Interviewer: The target is a bacterial RNA 2-O ribose methyltransferase substrate binding domain-containing protein.

Target sequence: MKEEIIYGINPVMEALRGKRRAFELFLAGMGTEKRLEKLLRLAAERRVPVRHREKEDISRLCGTEFHQGVALRVEPFAYAELDEVVAKWKETGERGLFLILDSVQDPHNLGAIIRSAACAGVHGVIIPRDRAVGVTASVEKTSAGAVETVLIARVANLVQAMEALKQEGFWIYGTAADAAASLYEQDFTGNVALVIGGEGEGIRPLVRKRCDFLVSIPIRGGVSSLNASVAGGVMLFEVVRQRLGSG

Starting binder sequence: QRPPIELSPMAQQVVEALMEKYGIDELTEEEFRKVQEIVHRLYKEAKRKGLSAEEYYERLAKELKQFFEELQQ

All structures and effects on binding here are a prediction model's presumably sensible estimates, and none is measured.

What does Y56→M do in the binder's third helix?

Designer: The starting design, our template, has no reliable placement on the target, so Y56 has no identifiable partner. Predicted affinity falls with methionine. The mutant is not reliably placed either, so contacts cannot explain the drop, and the template keeps Y56.

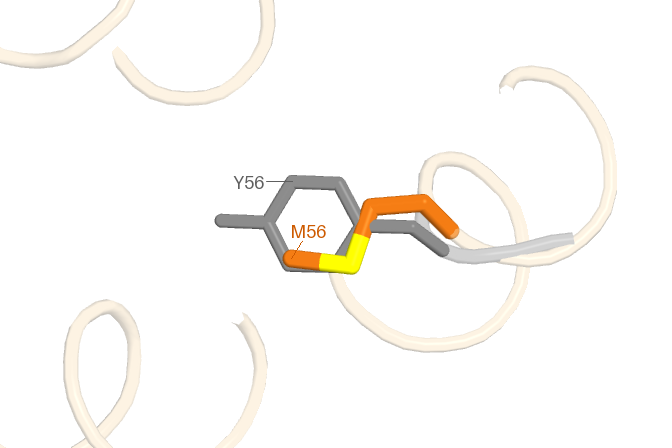
Y56→M, with the old binder laid onto the new pose, the old side chain gray and the new one orange; target residues, otherwise blue, are too distant to be drawn. These views use one predicted model apiece and draw its polar contacts as dashes; only those that persist from model to model count as bonds in the text.

Interviewer: What about L7→R and S8→P, in the loop before helix 1, with A53→G and Y57→M in helix 3?

Designer: None of the old residues has a trustworthy contact. The combination is predicted to be harmful and is dropped. Its position on the target stays uncertain, and the four effects cannot be separated.

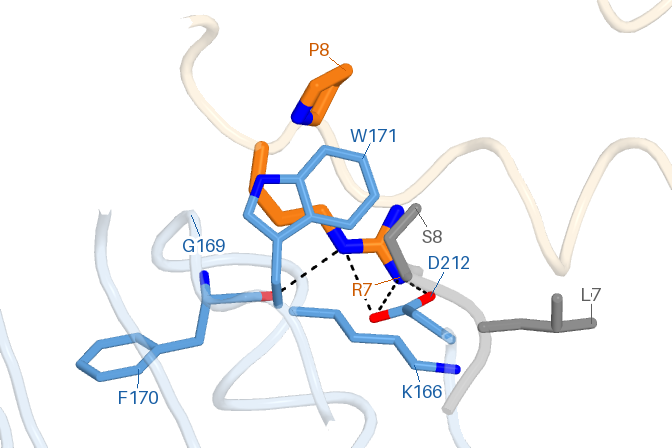
L7→R and S8→P, with the old binder laid onto the new pose and target residues including F170, W171 and D212.

Interviewer: And Y43→T in helix 2?

Designer: The tyrosine's partners are unknown in this template. Predicted affinity falls, so Y43 stays. There is no dependable interface to interpret, though threonine's branched side chain is generally a poor fit for helices.

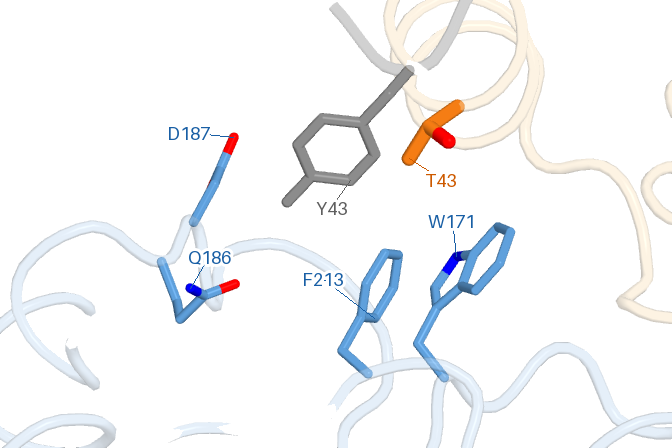
Y43→T with target W171, Q186, D187 and F213.

Interviewer: Suppose M10→E and Q13→K in helix 1 come with L51→G, in the loop before helix 3, and A53→G.

Designer: Again, the original residues cannot be assigned contacts. This mutant lowers predicted affinity and is set aside. It finds no clear site. Two glycines might loosen the binder's backbone, but that is only a guess.

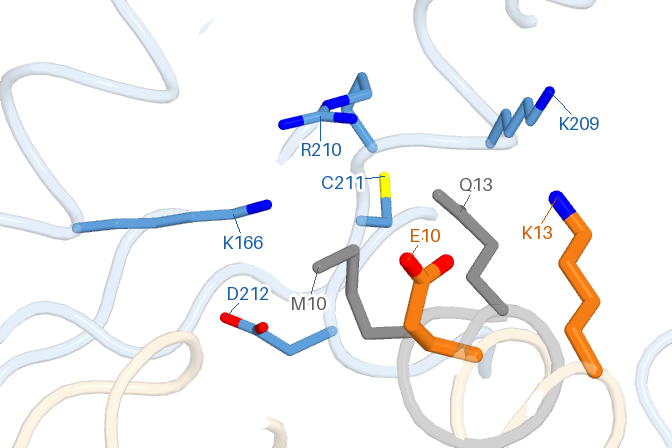
M10→E and Q13→K with target residues including K209, R210 and D212.

Interviewer: How does E54→L fare, near the start of helix 3?

Designer: E54 has no established partner. The substitution is predicted to be helpful, and this mutant becomes the template. The binder now takes a definite position, with L54 against Q167 in a target helix. Leucine probably covers the carbon portion of that side chain more comfortably than a charged glutamate can.

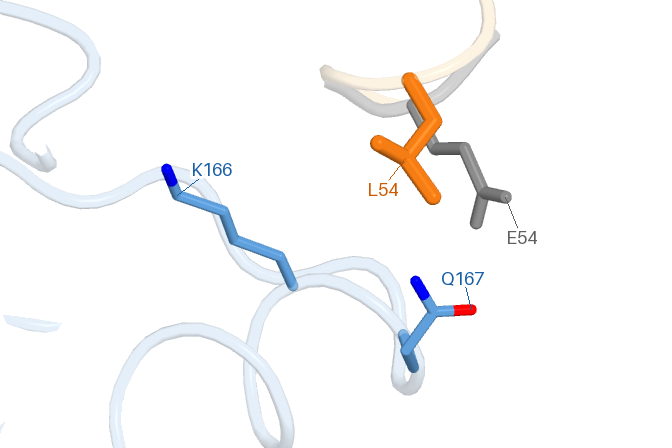
E54→L with target K166 and Q167.

Interviewer: What happens with K47→D in helix 2?

Designer: K47 lies against target W171 and D187, and hydrogen bonds to target Y173 and the backbone of D187 and T189. Predicted affinity falls sharply, so lysine stays. The mutant has no dependable placement. Aspartate is presumably too short, and it cannot donate hydrogen bonds to backbone carbonyls as lysine can.

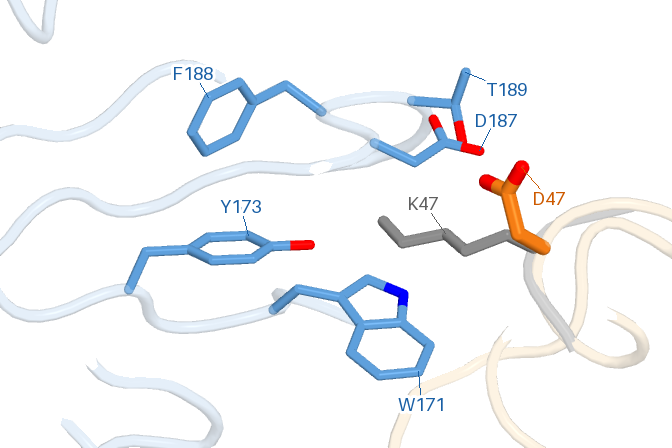
K47→D laid onto the earlier design's pose, with target residues including W171, Y173, D187 and T189.

Interviewer: What about A53→W, early in helix 3?

Designer: A53 rests against target W171. Tryptophan is predicted to be very harmful and is not kept. The binder's position becomes uncertain, which suggests that a space suited to a methyl group cannot take a double ring.

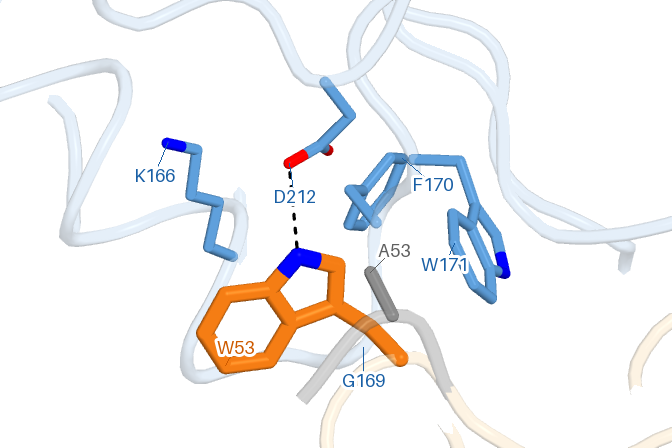
A53→W with target residues including F170, W171 and D212.

Interviewer: And A53→K at the same position?

Designer: This replaces the same alanine contact with target W171. Again predicted affinity falls steeply, and A53 remains. No clear binding arrangement survives. Since a flexible, charged side chain fares as poorly as an aromatic one, size is the likely shared problem.

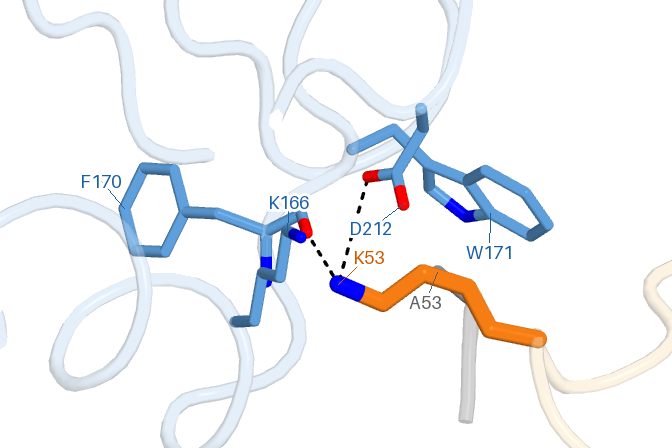
A53→K with target K166, F170, W171 and D212.

Interviewer: What does R2→H do, near the binder's amino terminus?

Designer: R2 sits in a loop with no lasting hold on the target. The change is predicted to be harmless but brings no gain, so the template stands. Histidine finds no regular partner either, which probably explains the indifference.

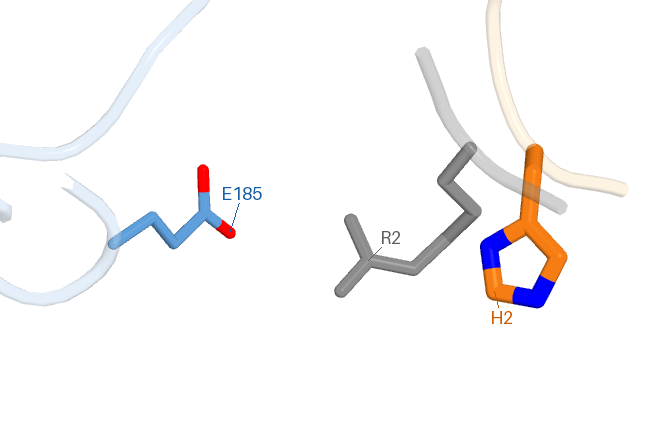
R2→H with target E185.

Interviewer: Returning to helix 2, how about Y43→K?

Designer: In this template, Y43 touches target W171 and F213, and hydrogen bonds to target Y173, Q186 and the backbone of D187. Lysine brings a large fall in predicted affinity and is rejected. The mutant cannot be placed with confidence. Like threonine, lysine lacks the ring and distant hydroxyl that seem to let tyrosine serve aromatic and polar neighbors at once.

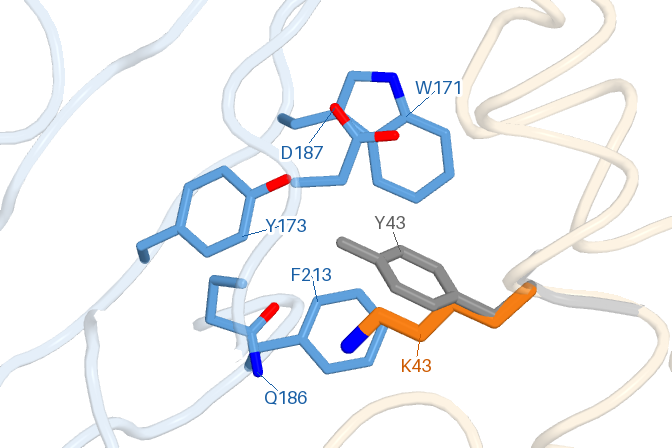
Y43→K laid onto the earlier design's pose, with target W171, Y173, Q186, D187 and F213.

Interviewer: Take P4→L in the opening loop, with A53→L, L54→M and Y56→Q in helix 3.

Designer: P4 has no consistent contact, A53 and Y56 both touch target W171, and L54 meets target Q167. The set is predicted to be strongly harmful, leaving the template unchanged. The binder no longer settles in one place. Leucine at 53 fits the earlier trouble with bulk, although the other substitutions may contribute.

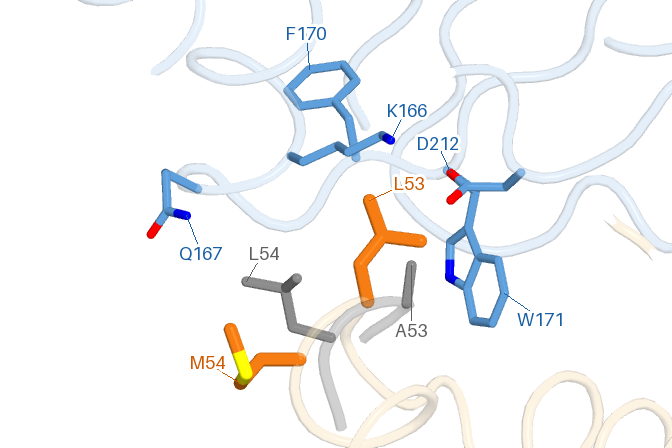
A53→L and L54→M laid onto the earlier design's pose, with target residues including K166, Q167 and W171.

Interviewer: What about S8→P alone?

Designer: S8, just before helix 1, hydrogen bonds to the backbone of target D212 and touches target F213. Predicted affinity rises greatly, making this the new template. P8 gives up the hydrogen bond but stays against F213, while binder Y43 gains close contact with target Q186. Proline may stiffen the loop and offer the aromatic ring a better nonpolar surface. Its earlier appearance, among other substitutions and on a different template, shows how little a combined mutant says about each part.

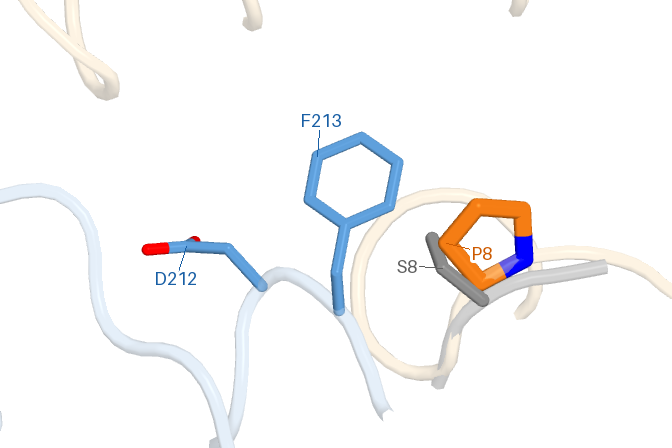
S8→P with target D212 and F213.

Interviewer: How do the loop substitutions D25→G and L51→M fare together with K47→Q and L54→E?

Designer: D25 has no stable partner. K47 makes its hydrogen bonds to target Y173, D187 and T189, the L51 backbone bonds to target W171, and L54 leans on target K166 and Q167. Predicted affinity falls a long way, and nothing is carried forward. The placement becomes unreliable. Losing K47 and restoring E54 are plausible causes, given the single substitutions at those positions.

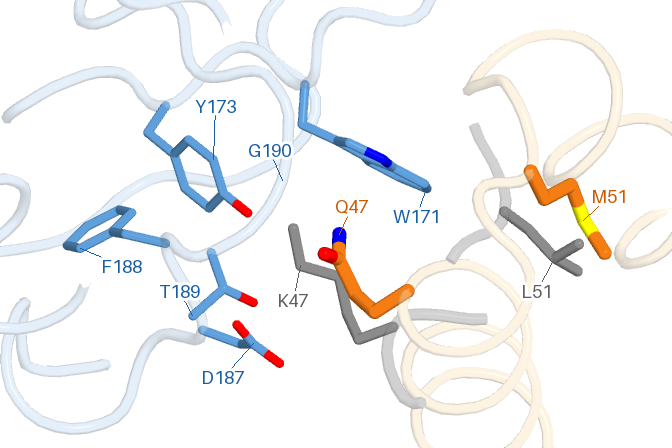
K47→Q and L51→M with target residues including W171, Y173, D187 and T189.

Interviewer: Consider P9→L in helix 1, S52→T in the loop before helix 3, A53→L and Y56→E.

Designer: P9 nestles against target K209, F213 and L214, S52 touches target G169, and A53 and Y56 contact target W171. Together the changes are predicted to be very harmful, so the template holds. No trustworthy contacts emerge. Crowding at 53 may again matter, but no substitution is isolated.

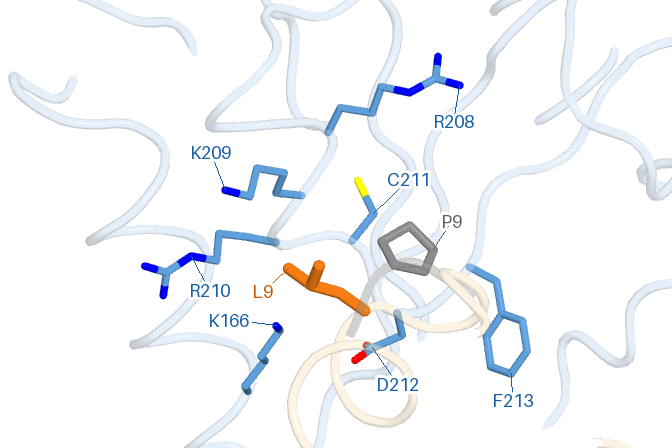
P9→L laid onto the earlier design's pose, with target residues including K209, D212 and F213.

Interviewer: And P9→I by itself?

Designer: It replaces that same proline beside target K209, F213 and L214. Predicted affinity falls heavily, and P9 is retained. Isoleucine still reaches K209 and L214 and adds a backbone hydrogen bond with target D212, but loses F213. Binder M10 also stops resting on target R210 and D212, and binder Y43 loses its bond to target Y173. Proline's compact ring seems to help seat the wider interface.

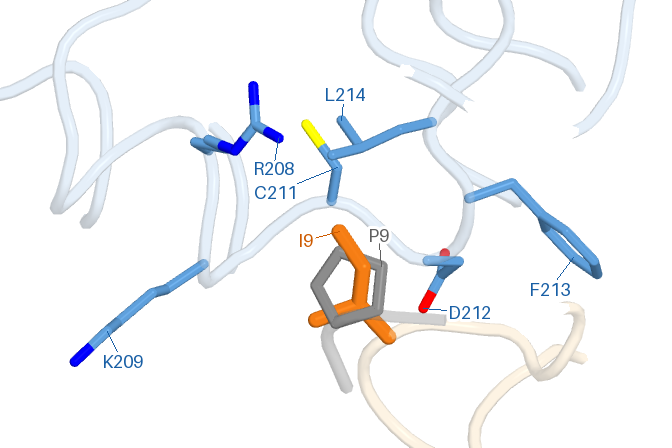
P9→I with target residues including K209, D212, F213 and L214.

Interviewer: What comes of Q13→E in helix 1, with A53→S, Y57→K and Q66→E in helix 3?

Designer: Q13 hydrogen bonds to the backbone of target K209, A53 touches target W171, and Y57 both touches and hydrogen bonds to target D212. Q66 has no persistent contact. Predicted affinity rises, and all four substitutions enter the template.

E13 forms a salt bridge with target R210. S53 keeps the W171 contact and adds hydrogen bonds to target D212 and the backbone of target F170. K57 puts a positive charge near R210, presumably a cost, while E66 remains unengaged. Binder M10 loses contact with R210 but gains a backbone bond with D212. The salt bridge and the small, polar serine are plausible sources of the gain, though neither can be credited alone.

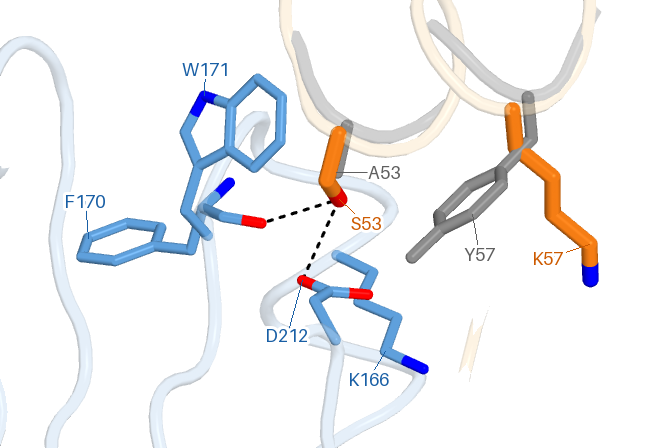
A53→S and Y57→K with target K166, F170, W171 and D212.

Interviewer: What about E13→Q, K47→N, S52→Y and L54→G together?

Designer: E13 pairs with target R210, and K47 bonds to target Y173, D187 and T189. S52 meets target G169, and L54 covers target K166 and Q167. The mutant is predicted to be severely harmful and is discarded. Its location on the target is unresolved. Removing two charges and a nonpolar contact while adding bulk to the loop probably disturbs several supports at once.

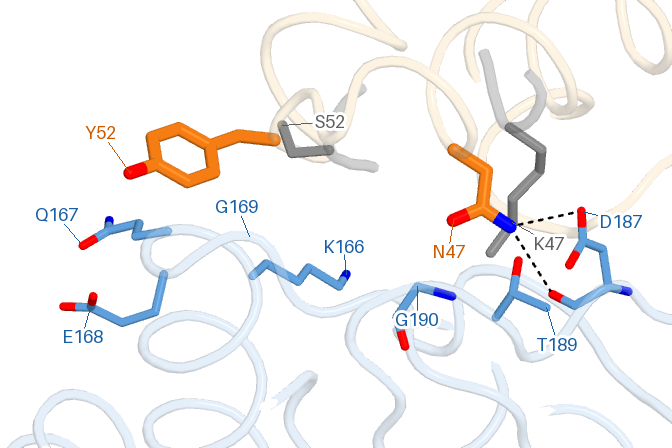
K47→N and S52→Y with target residues including Q167, G169, D187 and T189.

Interviewer: How does M10→L fare in helix 1?

Designer: M10 lies against target D212, and their backbones share a hydrogen bond. Predicted affinity is about unchanged, so the template keeps methionine. Leucine preserves both contacts, probably because it is similarly sized and nonpolar, and the hydrogen bond needs only the backbone.

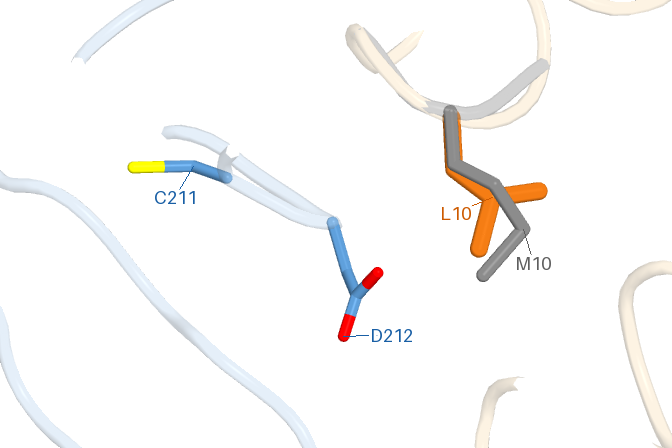
M10→L with target C211 and D212.

Interviewer: Which design comes out best overall?

Designer: It is the template carrying S8→P, Q13→E, A53→S, E54→L, Y57→K and Q66→E. Its predicted affinity is far above that of the start, and its interface is modelled with confidence.

Final binder sequence: QRPPIELPPMAQEVVEALMEKYGIDELTEEEFRKVQEIVHRLYKEAKRKGLSSLEYKERLAKELKEFFEELQQ

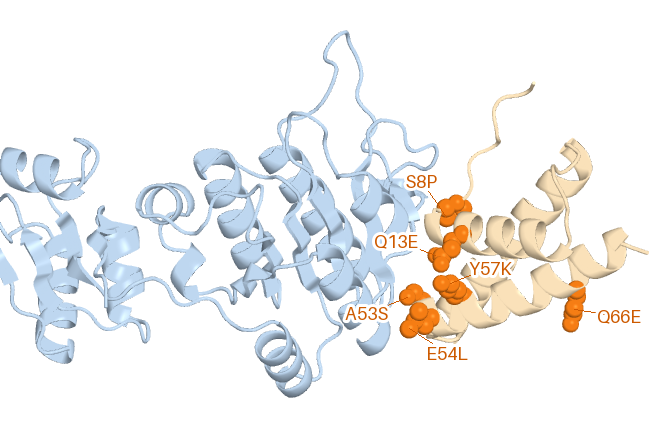
The final complex, with the target pale blue, the binder pale orange and side chains that differ from the start as orange spheres.

Interviewer: So what does this target want from a binder?

Designer: The predictions favor a binder that surrounds W171 on the target's strands, using Y43, A46, K47, S53, Y56 and the backbone of L51. Position 43 suits tyrosine, whose ring meets aromatic neighbors while its hydroxyl makes hydrogen bonds. Position 47 suits lysine, a long donor that reaches target Y173 and the backbone of the nearby loop. Position 53 suits something small, alanine or serine, and position 54 prefers leucine to glutamate beside target K166 and Q167.

Around target F213, the predictions favor prolines at binder positions 8 and 9, followed by methionine or leucine at 10, whose backbone bonds to target D212. Glutamate at 13 opposite target R210 also looks useful, though its support comes only from combined substitutions.

They argue against bulk at binder position 53, aspartate at 47, lysine or threonine at 43, and isoleucine at 9. Contacts can look individually reasonable, so each is best judged by whether it preserves the modelled fit around target W171 and F213.